Substitutions in a nanobody against Immunity protein 22

An arginine on a helix of Immunity protein 22, from Lysobacter, was the landmark of the site we are looking at. In the starting model, a nanobody met it with aspartates and a tyrosine, while also covering a nearby proline and the helical stretch that follows it. All the structures and binding effects described here came from computational prediction, and none was measured in a laboratory.

The target sequence was: MIDDTARGMISVWMGTTTQSPQAFERYLDGMEASGSGCPAHRDFGCDFLDADFFIAYATAGHRPVPVETLVLEVGTHTPQTERAILARCHELGVVEGNALYFYDHCSFHEEQPGRFYNELRFIGSFANPRQAR

The nanobody started as: QVQLQESGGGLVQAGGSLRLSCAVSGSIFSSYIAGWYRQAPGKQREFVASIYPDGDELYRDSVKGRFTISRDNAKNTVYLQMNSLKPEDTAVYYCNALEIDSDDPDNYYYYWGQGTQVTVSS

Residues are numbered sequentially along each chain, not by an antibody scheme. That arginine was target R83, and it faced the binder's CDR2, where D54 and D56 formed salt bridges with it and Y52 lay against both it and target L86. From CDR1, I33 rested on target E68. In CDR3, L98, I100, P105, Y108 and Y110 spread over the target between P64 and L72. The framework joined in too, with F47 against target H90 and D61 at target E91. This design was our first baseline, meaning the best design so far, on which each trial was built and against which it was judged.

Trial 1. The pair S102P+D104N, in CDR3, left predicted binding about the same. Neither position had a lasting contact with the target, before or after. Proline restricts the backbone and asparagine removes a negative charge, but this part of the loop apparently tolerated the combination without profiting from it. The baseline stayed as it was.

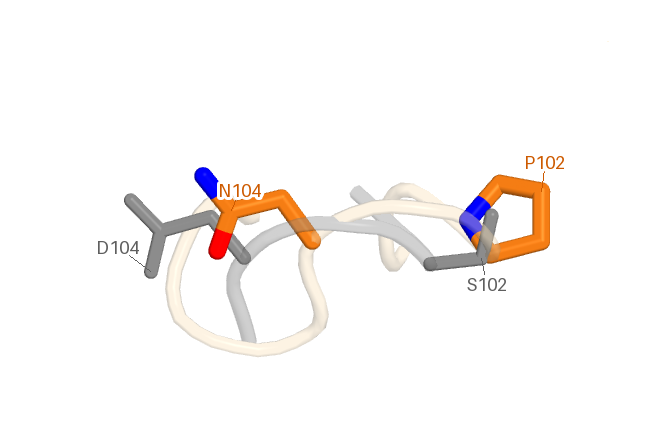
Binder substitutions S102P+D104N are shown with old side chains in gray and new ones in orange, while target residues, blue in the close-ups, are here too distant to be drawn. Throughout, dashed lines are the polar contacts of just the one model drawn; only those that persist from model to model count as bonds in the text.

Trial 2. With I33K+P105H, the nanobody was predicted to bind far worse. Binder I33 had rested on target E68, and binder P105 on target L72, but the variant could not be placed reliably on the target. You might expect a lysine to welcome a neighboring glutamate, yet opposite charges need the right geometry to repay the cost of shedding water. Histidine, meanwhile, is bulkier than proline. Either substitution could have been responsible, and both were dropped.

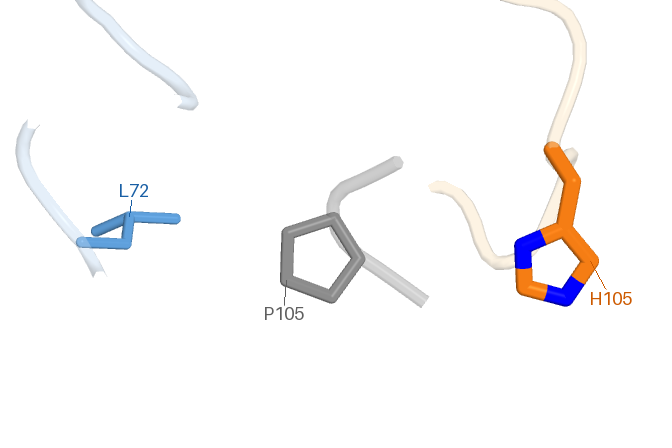
Binder P105H is shown beside target L72, with the variant overlaid on the earlier design's pose.

Trial 3. D54E, in CDR2, was expected to reduce affinity sharply. The aspartate had formed a salt bridge with target R83, and so did the glutamate, so the contacts did not explain the loss. Perhaps the extra methylene group made the same pairing more awkward to achieve. Notice that preserving the charge was not enough. D54 stayed.

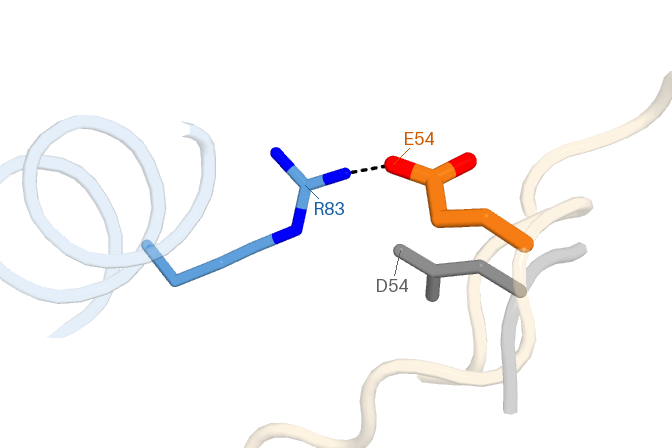
Binder D54E is shown with target R83.

Trial 4. Combining two CDR2 substitutions, D54E+L58V, gave a design predicted to bind much worse. In the baseline, binder D54 paired with target R83, while binder L58 only grazed target R83, L86, A87 and H90. The variant had no trustworthy arrangement in which to inspect new contacts. Since D54E had been so costly alone, we learned little about the shorter, branched valine, and neither substitution was kept.

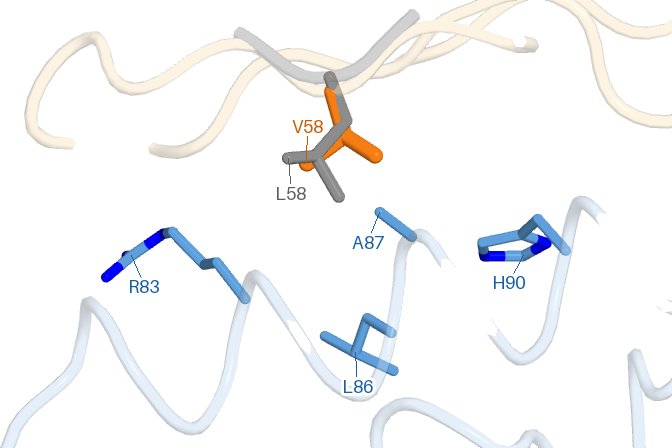
Binder L58V is shown near target R83, L86, A87 and H90.

Trial 5. Y110I, toward the end of CDR3, was expected to enhance affinity. The tyrosine had lain against target P66, whereas the isoleucine made no persistent contact with the target. Aromatic rings often sit well on proline, so the contacts alone did not account for the gain. One possibility is that the smaller side chain let the rest of the loop settle more comfortably. Y110I entered the baseline.

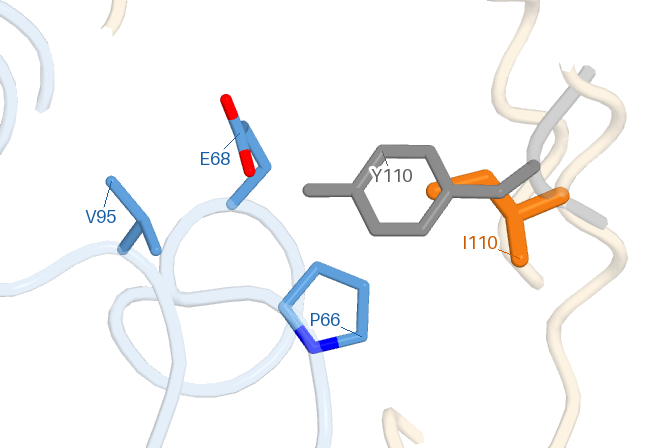
Binder Y110I is shown with target P66, E68 and V95.

Trial 6. Reversing a CDR3 charge with D103R made no appreciable difference to predicted affinity. Neither the aspartate nor the arginine engaged the target consistently. The site carries several glutamates, but a more positive loop evidently gained little when the new charge had no partner. The substitution was not carried forward.

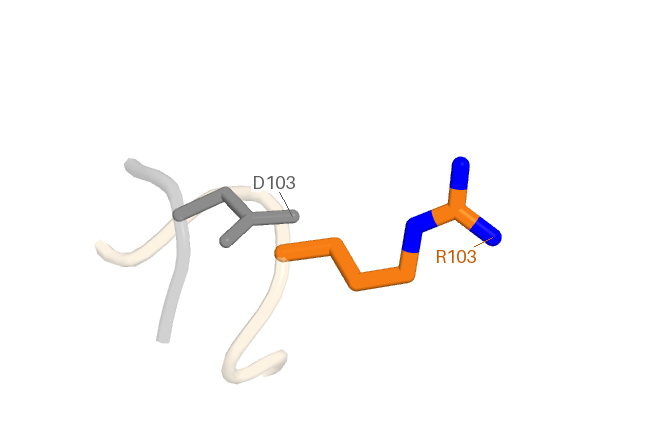
Binder D103R is shown, with no target residue near enough to be drawn.

Trial 7. A large reduction in affinity was expected from D54I+L98V. Binder D54 had formed its salt bridge with target R83, and binder L98, in CDR3, had nestled against target P66 and E68. Isoleucine cannot make that charge pair, and valine has less reach than leucine, so two separate patches may have suffered at once. The modelled complex was too uncertain to show new contacts, and the loss could not be divided between the substitutions. Both were set aside.

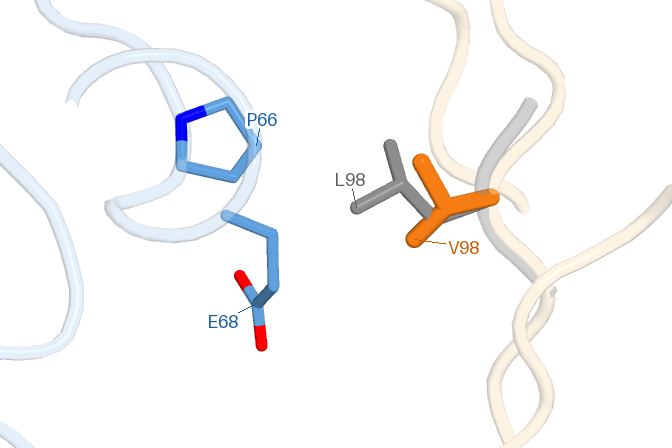
Binder L98V is shown with target P66 and E68, after superposing the variant on the earlier design's pose.

Trial 8. The CDR3 variant Y108L was predicted to bind far worse. The tyrosine had stretched across target V65, P66 and T69, where a loop runs into a helix. With leucine there, no convincing binding position emerged. Leucine is hydrophobic too, but lacks the broad, flat ring and the hydroxyl, which suggests that this surface needed more than a greasy side chain. Y108 was retained.

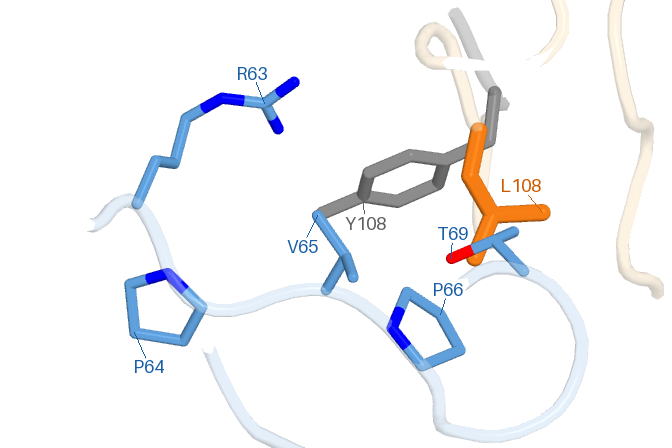
Binder Y108L, overlaid on the earlier design's pose, is shown with target R63, P64, V65, P66 and T69.

Trial 9. Next came Y59F+P105D, which was expected to reduce affinity greatly. Binder Y59, in CDR2, had only brushed target E91, and in this baseline binder P105 leaned on target T69. Where the variant would sit remained unclear. An aspartate near target E73 could have been repelled, but the loss of the tyrosine hydroxyl might also have mattered, and neither substitution was tried alone. The baseline was unchanged.

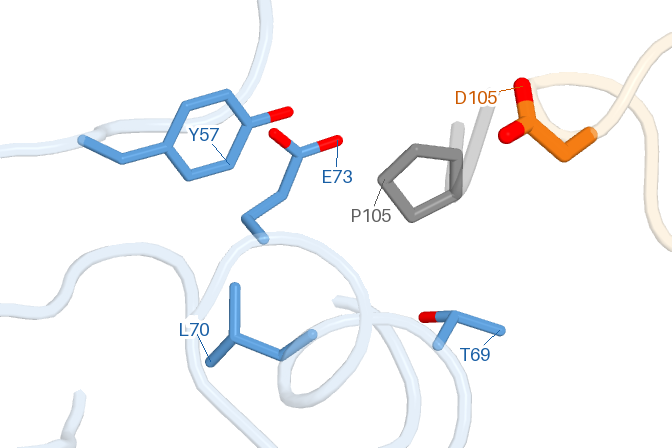
Binder P105D is shown among target Y57, T69, L70 and E73, with the variant placed on the earlier design's pose.

Trial 10. Back in CDR2, Y52H was predicted to bind much worse than the baseline. The tyrosine had covered target R83 and L86, and the histidine variant yielded no dependable complex. A tyrosine ring can lie along an arginine while offering a nonpolar surface to a leucine. The smaller, more polar histidine was probably less able to do both jobs, and it was discarded.

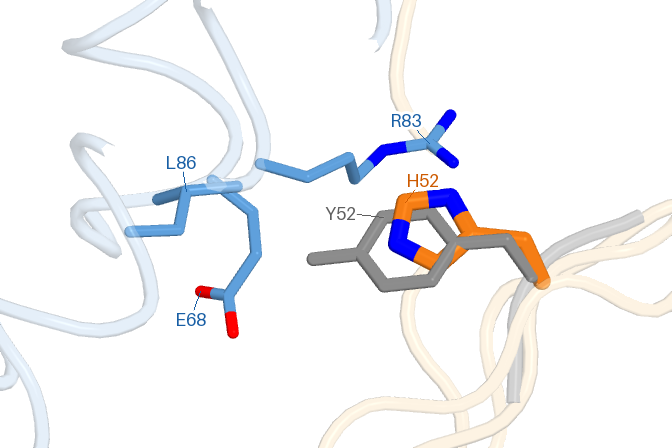
Binder Y52H is shown with target E68, R83 and L86, using the earlier design's pose.

Trial 11. For I100K, in CDR3, the expectation was a steep reduction in affinity. The isoleucine had sat against target E68 and T69, while the lysine variant could not be positioned with any certainty. Here a nearby glutamate was no guarantee that a positive charge would fit. Glutamate and threonine both have nonpolar carbons, and those may have been what the isoleucine was using. I100 remained.

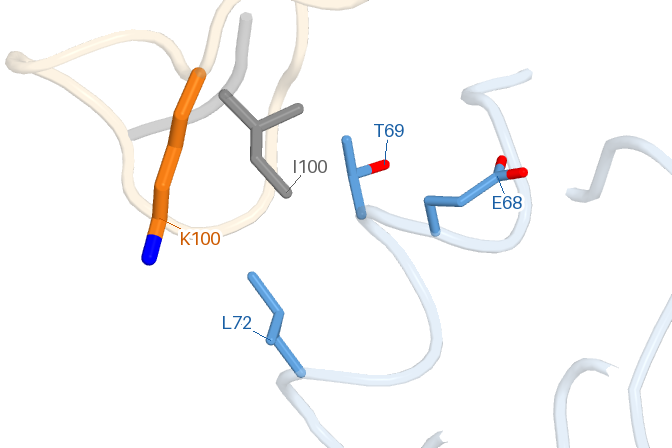
Binder I100K, superposed on the earlier design's pose, is shown with target E68, T69 and L72.

Trial 12. At the same position, I100L was predicted to bind worse, though the loss was smaller than with lysine. Leucine still touched target T69 but gave up the contact with target E68. Because leucine and isoleucine are isomers, the result pointed to shape: branching close to the backbone seemed to fill this spot better. The baseline kept its isoleucine.

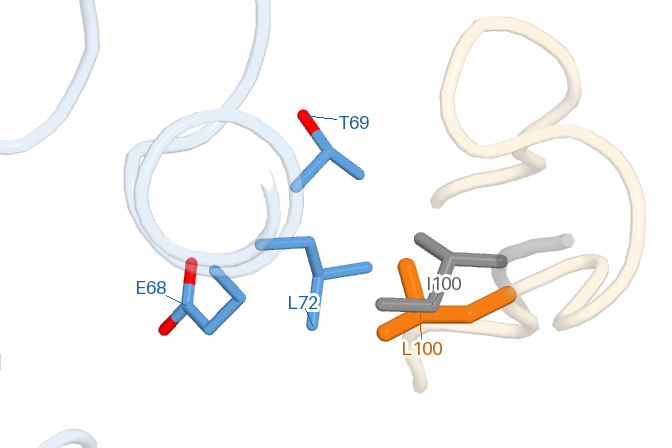
Binder I100L is shown beside target E68, T69 and L72.

Trial 13. With P105A, in CDR3, the nanobody was predicted to bind better. Proline had simply rested on target T69. Alanine lay against target T69 and E73 and made backbone hydrogen bonds to them. Proline has no amide hydrogen to donate and restricts the chain's angles, so replacing it plausibly freed the backbone to engage the helix, with only a methyl group to accommodate. Binder D104 also came close to target E73, an unfavorable meeting of like charges that did not cancel the gain. P105A joined Y110I in the baseline.

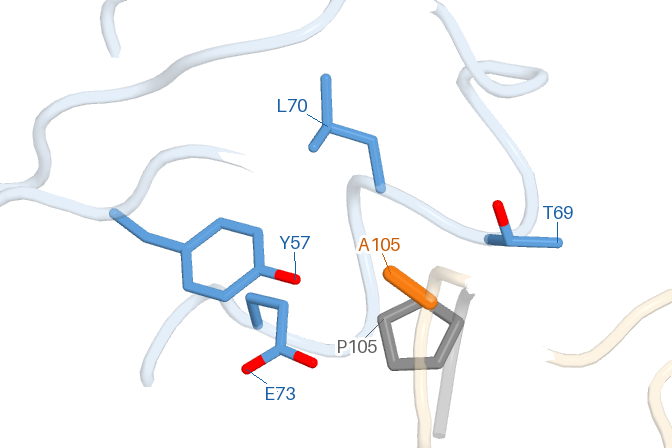
Binder P105A is shown with target Y57, T69, L70 and E73.

Trial 14. In CDR1, I33T was expected to reduce affinity by a wide margin. The smaller, more polar threonine lost the isoleucine's hold on target E68, and the changes spread. Binder Y52 parted from target L86, binder L58 from target R83, and binder L98 from target P66. A new hydrogen bond from framework Y37 to target E68, and a contact between binder L58 and target A87, apparently did not compensate. The substitution was rejected.

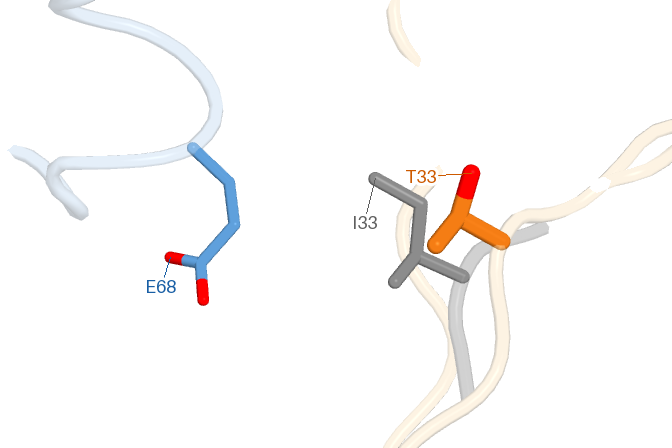
Binder I33T is shown next to target E68.

Trial 15. Staying at that position, I33L was predicted to bind worse, although less severely than I33T. Leucine preserved the contact with target E68, and binder Y37 again gained its hydrogen bond there. Once more, however, binder Y52 lost target L86 and binder L98 lost target P66. Together, these variants suggested that isoleucine's particular shape helped seat the neighboring loops. I33 was kept.

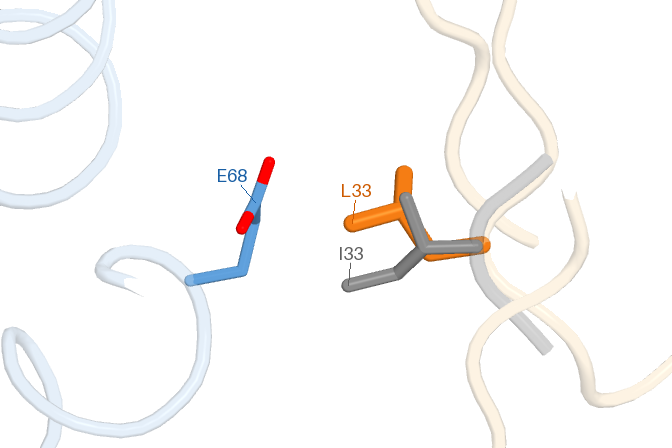
Binder I33L is shown with target E68.

Trial 16. S102R+D103R, in CDR3, was expected to enhance affinity. Beforehand, binder S102 had skimmed target L72, and binder D103 had skimmed target L72 and E73. Afterward, R102 had no stable partner, but R103 lay along target L72 and formed a salt bridge with target E82, a good use of arginine's long stem and charged tip. Binder A105 traded its packing on target T69 for target Y57 and L70, binder Y37 hydrogen-bonded to target E68, and binder D106 lost a hydrogen bond to the backbone of target A60. Recall that D103R alone had been neutral while position 105 was proline. Its new reach may have depended on P105A, on S102R or on both, so neither arginine could take sole credit. Both were carried forward.

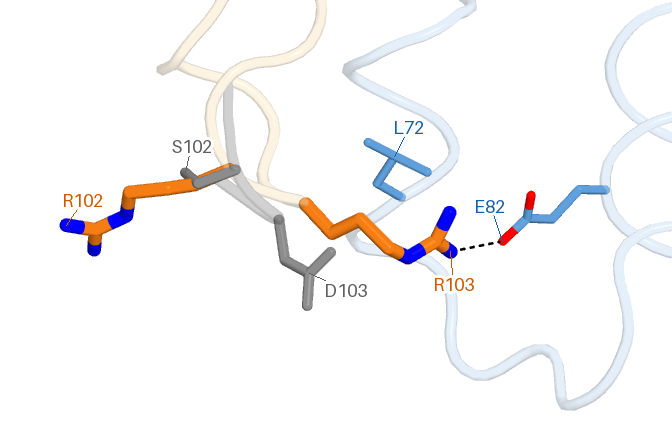
Binder S102R+D103R is shown with target L72 and E82.

The best design overall carried S102R+D103R+P105A+Y110I, all in CDR3. It was predicted to bind far better than the starting nanobody, with a confidently modelled interface.

Its sequence was: QVQLQESGGGLVQAGGSLRLSCAVSGSIFSSYIAGWYRQAPGKQREFVASIYPDGDELYRDSVKGRFTISRDNAKNTVYLQMNSLKPEDTAVYYCNALEIDRRDADNYYIYWGQGTQVTVSS

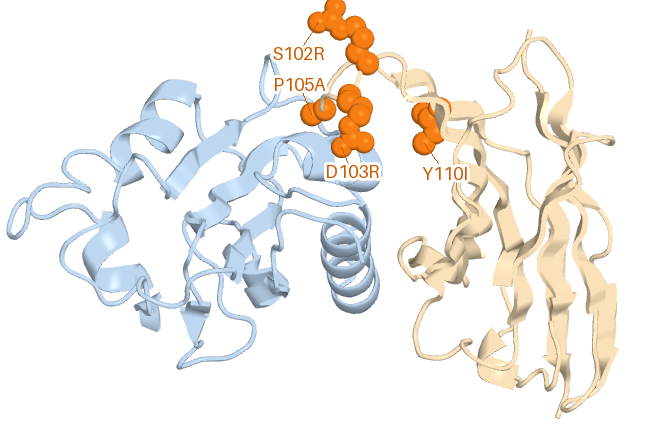
The whole final complex is shown with the target in pale blue, the binder in pale orange and the side chains that differ from the start as orange spheres.

So what did this target want from a binder? Around target R83 and L86, the predictions favored tyrosine at binder position 52 and the short acidic side chain of D54, accompanied by D56, which was never varied. Across target V65, P66, E68 and T69, they favored closely fitting nonpolar surfaces: isoleucines at binder positions 33 and 100 and the ring of Y108, with L98 alongside. Framework Y37, F47 and D61 also met the target, at E68, H90 and E91 respectively, although their importance went untested.

Within CDR3, the predictions favored a small residue with a free backbone amide at 105, and isoleucine over tyrosine at 110. In that setting they also favored arginines at 102 and 103, the latter reaching target E82. Nearby, binder D106 ended up hydrogen-bonded to target Y57 and paired with target R63. What the predictions argued against was putting lysine at binder position 100 merely because a glutamate lay close, or trading the tyrosines at 52 and 108 for smaller side chains. Even conservative substitutions at 33, 54 and 100 were disfavored, which suggested that those positions needed a particular shape as well as suitable chemistry.